The target is bacterial D,D-heptose 1,7-bisphosphate phosphatase.

Target sequence: MRPAIFIDRDGTINTYIPHLTKPESLSLIAGSGEAIAKLNKAGFVVIVITNQSVISRGLLTEAGLQKIHKKLRDMLFMHKAVIDRIYFCPHHPDYGEHRICNCRKPSPGLIQQAIQDHGIDVKKSVVIGDNITDIKAGWAAGCSAALVLTGLGKQMLSKMDKNATNKLAYIGDNLLDVANQILKKNVVD

Starting minibinder sequence: MLDKSERNYQKAVKIFRRFRKLKPGSDDLNKQLHELFFENDDGSYASEEGLEKAEKLVKEKEQ

The two are predicted to dock like this:
């Protein structure tokens, strides 16, 4: 079984833009490429788990989302970084035909699917995101969880009680900071 | 199941991981692989022809 890093897309890898629908609107957060490249080199399977309600809102097709994700992979490849797989939930409780699902975070459904698809060692795996929904999805799947302070992360940290904050395996300024903490801990042990 | 474009990307990732095992100084090869993997302007990834070219390039450097 293989260790994985499950990473949120918006506000964690790329700058958050409400209803991102155009590939040219993607911008990497500083350090994201280096972070993912380091995680690749350390032997982690790198998997993106993202809620994409722009689809249920009728603002973007799945084909359009594929173009955005190809652009994301293209930008990361310039840093010698790869995302092994991207999982997305197109649903939202307020829009579209599927108002109830098992894939929208904080449900662990997409993480659980990725664990099956890639033979993931959950106990050695970490979920990284900027939102409490990422953290909860990771915990529900049996992963350790890390909060980045990019995107919504600072706001989310201020809302978390002390028990939840103490349960986080890592808190970092950005994805690169979290990646460095993960890799330092593995080397020391 | 994965569509054909995603399957081609997964093949490209395997080639790239072999490339990463090569010693530093392969910047020219990195550019060639990037072009072969991302040349299409649509949502699709490398063609079968592009994957065959990438495999040959990396195999030559592994020897």

Every structure and effect described here is a computed prediction, and none comes from measurement.

What does D3Y/Q10R do to the starting design, the first parent?

Result: The pair is predicted to be damaging and is dropped. Binder Asp3, in a loop, only grazes target Gln66, and Tyr3 finds no lasting partner. In binder helix 1, Gln10 hydrogen-bonds to the backbone of target Asp84, whereas Arg10 brings a positive charge near target Arg85, a likely source of repulsion. Binder Leu2 also loses contact with that arginine.

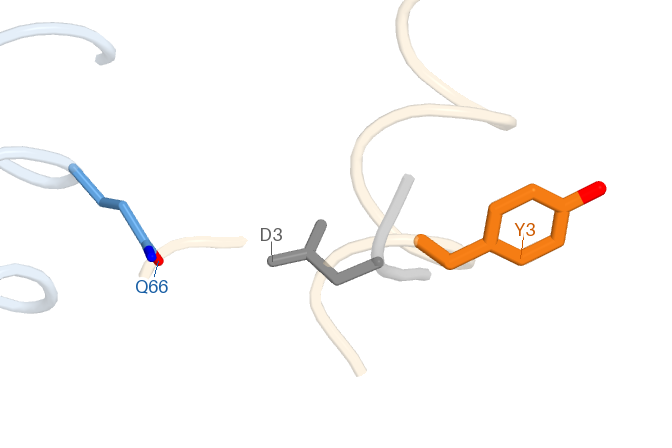
D3Y beside target Gln66, with the old side chain gray, the new one orange and the target's residues blue. Each close-up shows one of several predicted models, with close polar atoms joined by dashes; some don't hold up in repeat predictions, and the text doesn't count them.

How does Q10R fare in the mutant Q10R/F38D?

Result: This mutant is predicted to destabilize the complex severely, leaving no reliable binding arrangement. In the parent's helix 2, Phe38 lies against target Lys70, Arg73, Asp74 and Phe77. A small, charged aspartate probably cannot replace that broad nonpolar surface, although Arg10 may share the blame.

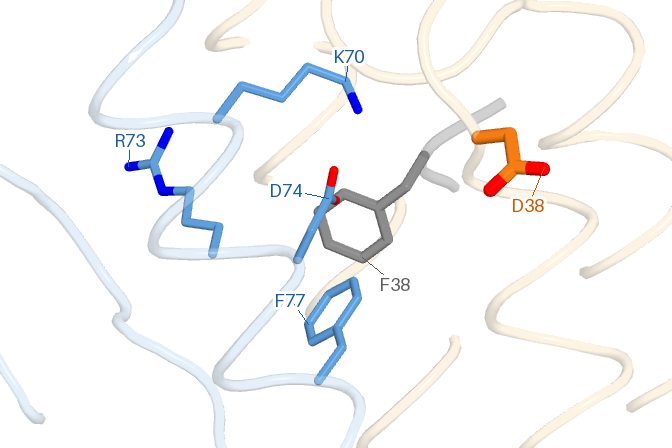
F38D with target Lys70, Arg73, Asp74 and Phe77.

What follows from the loop replacements G25Q/N40A?

Result: They are computed to be favorable, and the mutant becomes the parent. Binder Gln25 brushes target Lys80, where glycine had no steady contact. Binder Ala40 keeps Asn40's hydrogen bond to target Lys70, which uses the binder's backbone. These small differences do not explain the gain.

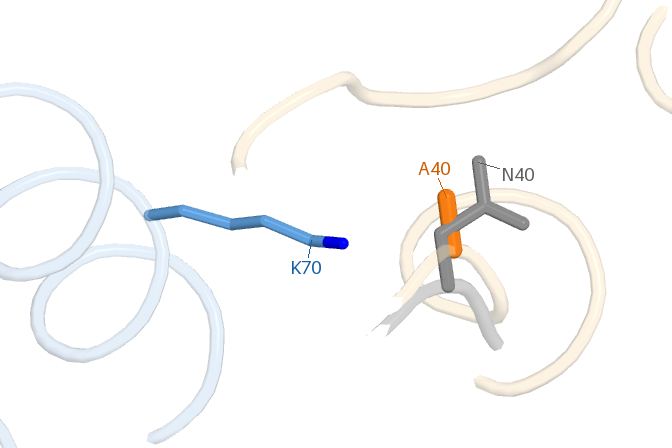
N40A beside target Lys70.

How does the new parent respond to E6Q/E39D?

Result: The change is computed to be unfavorable. In binder helix 1, neutral Gln6 cannot keep Glu6's salt bridge to target Arg73, and the shorter loop residue Asp39 loses Glu39's faint contact with target Lys70. Binder Gln10 also loses its hydrogen bond, while Arg17 gains one to the backbone of target Phe44. The missing charge pair is a plausible cause.

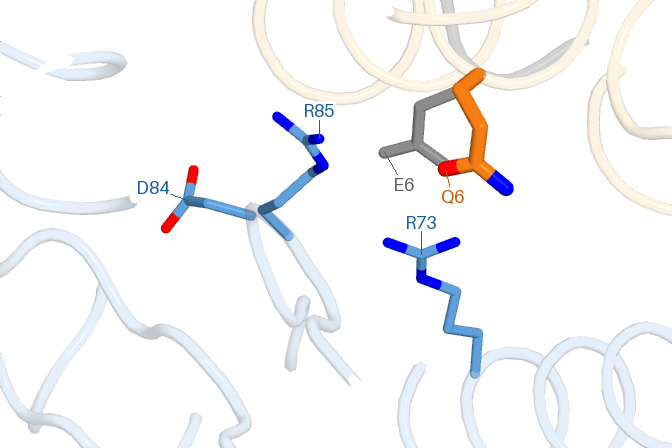
E6Q with target Arg73, Asp84 and Arg85.

What happens when Y9E/Y45R turns two tyrosines into charged residues?

Result: The mutant is predicted to be highly damaging and cannot be placed confidently on the target. The parent's Tyr9, in helix 1, rests on target Arg73 and hydrogen-bonds to the Ile83 backbone. Its loop residue Tyr45 lies against target Lys70 and Arg73, hydrogen-bonding to the latter. Arginine may be repelled there, but the two replacements cannot be separated.

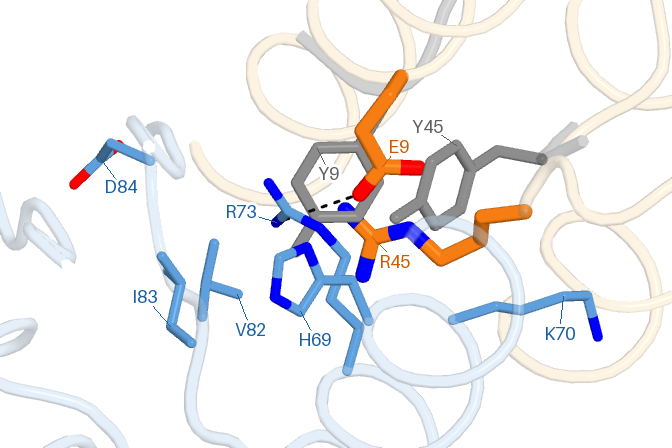
Y9E/Y45R with target residues including Lys70, Arg73 and Ile83.

What does Q10F do by itself?

Result: It is predicted to destabilize the complex. Binder Phe10 only skims target Asp84, and its ring cannot make glutamine's hydrogen bond to that backbone. A new bond from binder Arg17 to the backbone of target Phe44 apparently does not compensate.

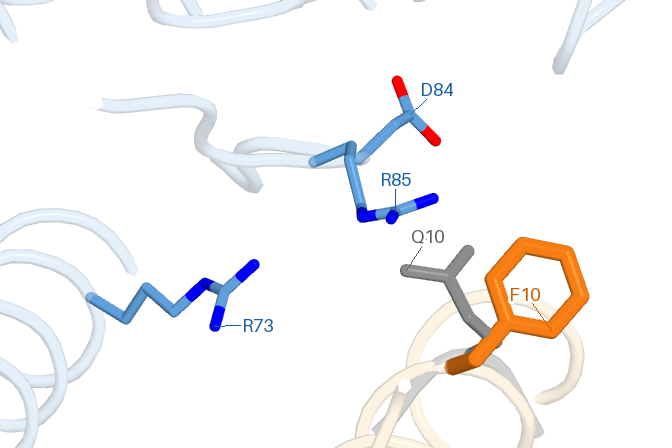
Q10F with target Arg73, Asp84 and Arg85.

How does exchanging one ring for another, F37H, affect binding?

Result: The exchange is computed to be strongly unfavorable, with no dependable model of the complex. Binder Phe37, in helix 2, sits against target Phe77. The smaller, more polar histidine is probably a poor partner for that hydrophobic ring.

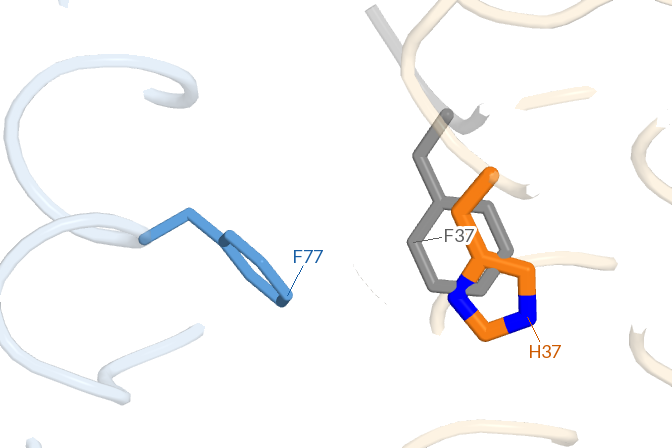
F37H beside target Phe77.

What is the effect of Y9D/H34M?

Result: Together they are predicted to be very damaging, and the binding geometry becomes uncertain. The parent's His34, in helix 2, hydrogen-bonds to target Asp74 and touches Phe77. Methionine cannot supply that bond, but the binder's Tyr9 is removed too, so neither replacement can be singled out.

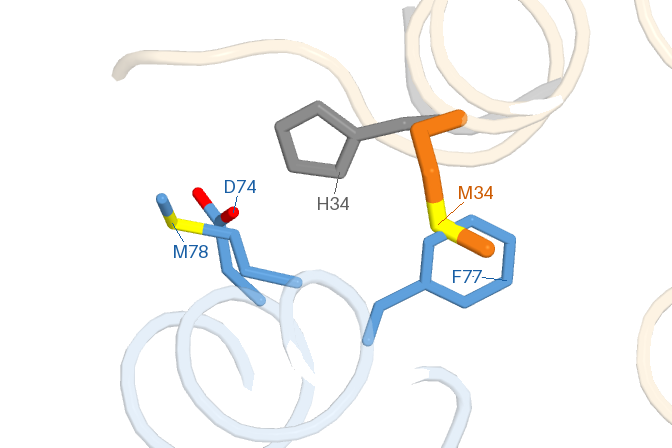
H34M laid onto the parent's pose, with target Asp74, Phe77 and Met78.

What comes of A40S/G43D in the loop after helix 2?

Result: The pair is predicted to be tolerated, with no clear gain, so the parent stays. Binder Ser40 retains the backbone hydrogen bond to target Lys70, and binder Asp42 adds another. Binder Asp43 settles against target Gln66 and Lys67, which glycine scarcely reached. Extra contacts need not improve a design.

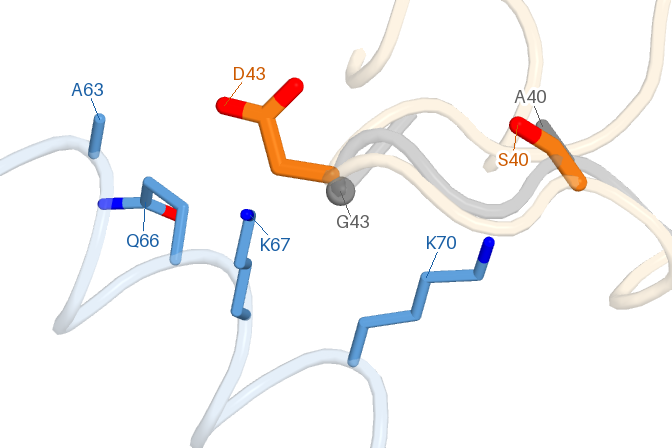
A40S/G43D with target Ala63, Gln66, Lys67 and Lys70.

How does R20E/F37W compare with the parent?

Result: It is predicted to destabilize the complex greatly, and no trustworthy placement emerges. Binder Arg20, in helix 1, leans on target Lys80 and hydrogen-bonds to its backbone. Glutamate cannot donate such a bond, and tryptophan may be too bulky beside target Phe77. Either could be responsible.

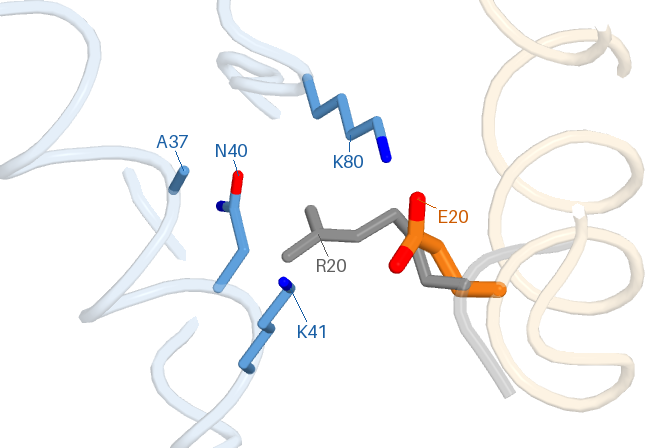
R20E with target Ala37, Asn40, Lys41 and Lys80.

What does L33F do in helix 2?

Result: This single replacement is computed to be highly unfavorable, with no convincing bound structure. The parent's Leu33 also meets target Phe77. Since phenylalanine is hydrophobic too, its size or shape is the likely problem.

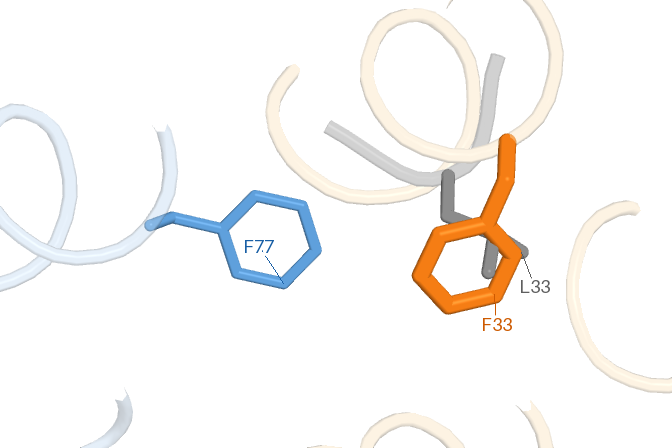
L33F laid onto the parent's pose, beside target Phe77.

And N30D/F38Y, in the same helix?

Result: The mutant is predicted to be severely damaging, and its position on the target is unresolved. Binder Asn30, which touches target Lys80, gains a charge, while binder Phe38 gains a hydroxyl. That hydroxyl may fit poorly among the ring's close neighbors, though it is not tested alone.

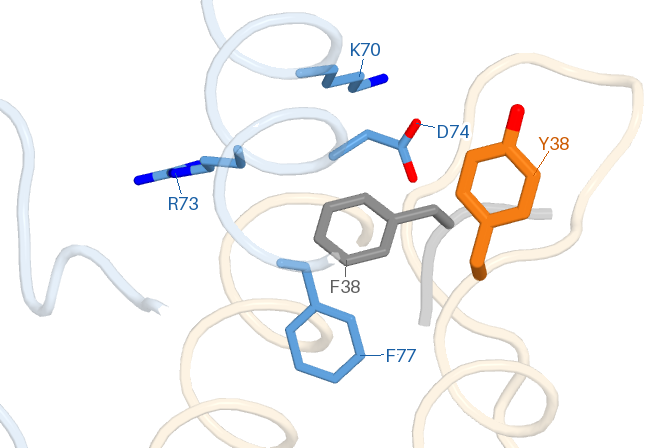
F38Y with target Lys70, Arg73, Asp74 and Phe77.

What is the outcome of E6Q/D27E?

Result: It is computed to be strongly unfavorable. Binder Glu27, in helix 2, forms a salt bridge with target Lys80, which Asp27 hardly reached. However, binder Gln6 gives up the bridge to target Arg73, and binder His34 no longer rests against target Asp74. These losses may outweigh the gain, but do not readily explain so large a drop.

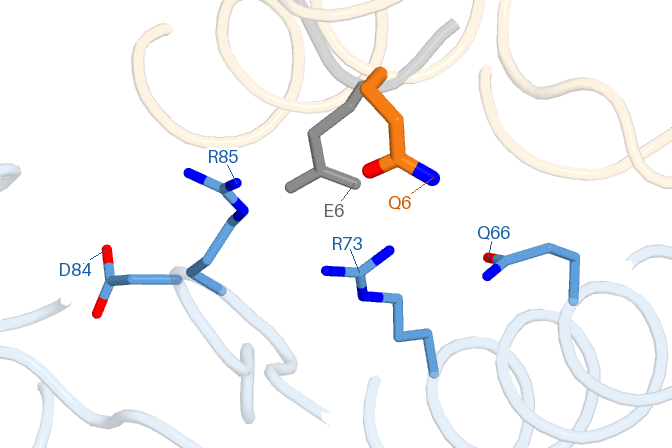
E6Q with target Gln66, Arg73, Asp84 and Arg85.

What happens with Y9R/R20L in helix 1?

Result: The pair is predicted to be advantageous, and this mutant becomes the parent. Binder Leu20 stays against target Lys80 without the backbone hydrogen bond, while binder Arg9 trades tyrosine's contacts for a position near the like-charged target Arg73. The binder also loses Glu6's bridge to Arg73, Gln10's hydrogen bond and His34's packing against Asp74. In return, binder Val13 meets target Asp84, and binder Arg17 touches target Asn40 and bonds to the Phe44 backbone. Helix 1 may sit better overall, but the contacts give no clear explanation.

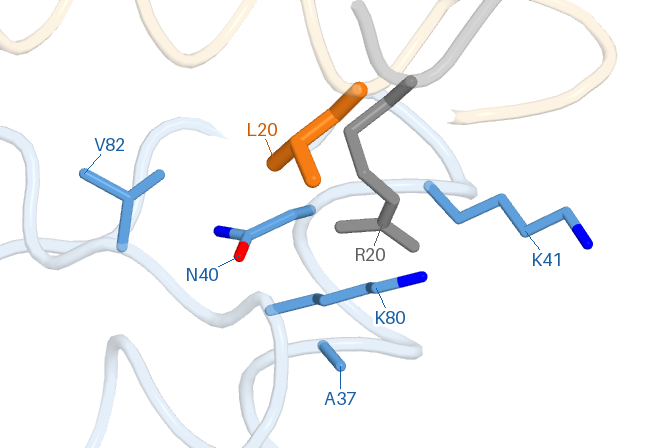
R20L with target Ala37, Asn40, Lys41, Lys80 and Val82.

How does this parent take F37M?

Result: Methionine is predicted to destabilize the complex markedly. It still touches target Phe77, but binder Phe38 loses target Lys70 and Arg73, and binder Ser44 loses its backbone bond to Lys70. New contacts from binder Leu20 to target Asn40 and binder Asp27 to target Lys80 do not make up for this. The Phe37 ring may help position its neighbors.

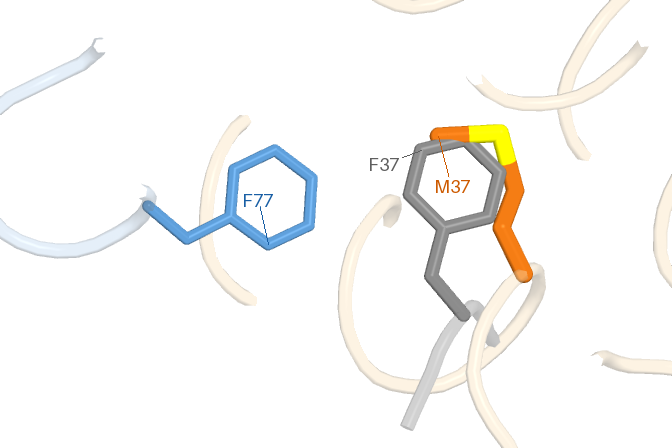
F37M beside target Phe77.

What if R9Y/A40N restores two starting residues?

Result: The reversal is computed to be about neutral and is not kept. Binder Tyr9 regains target Arg73 and the Ile83 backbone, and binder Asn40 keeps the backbone bond to target Lys70. Among other shifts, binder Glu6 switches its salt bridge from target Arg85 back to Arg73. This hints that R20L and G25Q drove the earlier gains, though neither is isolated.

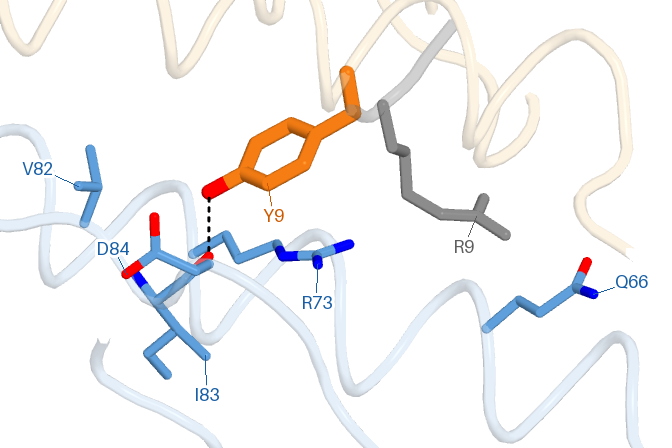
R9Y with target Gln66, Arg73, Val82, Ile83 and Asp84.

What does N30H do in helix 2?

Result: Histidine is predicted to stabilize the complex and is carried forward. In this parent, Asn30 lies against only target Phe77. His30 hydrogen-bonds to that residue's backbone and spreads across target Phe77, Met78 and Lys80. Binder Leu33 also gains contact with target Phe77, and binder His34 with target Met78. A ring that can both pack and hydrogen-bond seems to suit this partly polar surface.

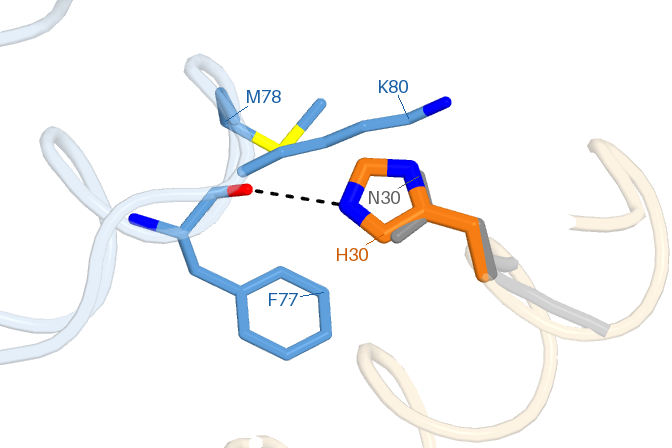
N30H with target Phe77, Met78 and Lys80.

The best design overall carries Y9R/R20L/G25Q/N30H/N40A. It is computed to be far more favorable than the start, with a confidently modelled interface.

Final sequence: MLDKSERNRQKAVKIFRRFLKLKPQSDDLHKQLHELFFEADDGSYASEEGLEKAEKLVKEKEQ

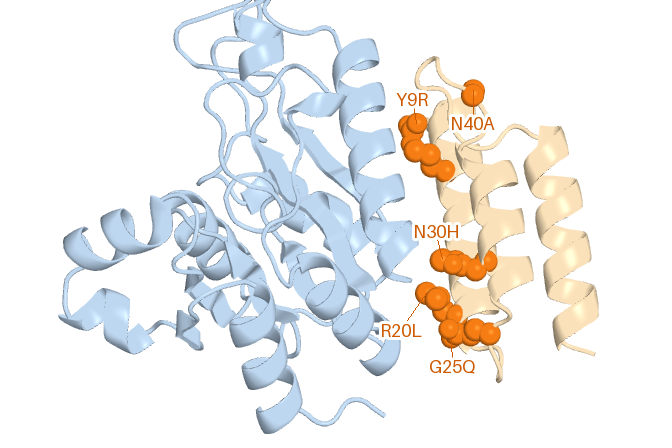
The final complex, with the target pale blue, the binder pale orange and side chains that differ from the start as orange spheres.

The predictions favor a binder that fits closely around target Phe77, using Leu33, Phe37 and Phe38 from helix 2 alongside the unvaried Phe16 from helix 1. Hydrophobicity alone appears insufficient: phenylalanine at binder position 33 and methionine at 37 are strongly disfavored, as is the more polar histidine at 37. Nearby, binder His30 and His34 combine packing with hydrogen bonds, to the target's Phe77 backbone and Asp74 respectively.

Around this core, the models favor binder Glu6 paired with a target arginine, glutamine over phenylalanine at position 10, and probably leucine at 20. They retain binder Arg17 bridging to target Asp84 and binder Tyr45 against target Arg73. Binder positions 40 and 44 hold target Lys70 through their backbones, and 40 accepts alanine, serine or asparagine, while position 9 accepts tyrosine or arginine. Acidic residues at binder positions 9, 20, 30 and 38, glutamine at 6, arginine at 10 and tyrosine at 38 are best avoided, although that evidence comes only from paired replacements.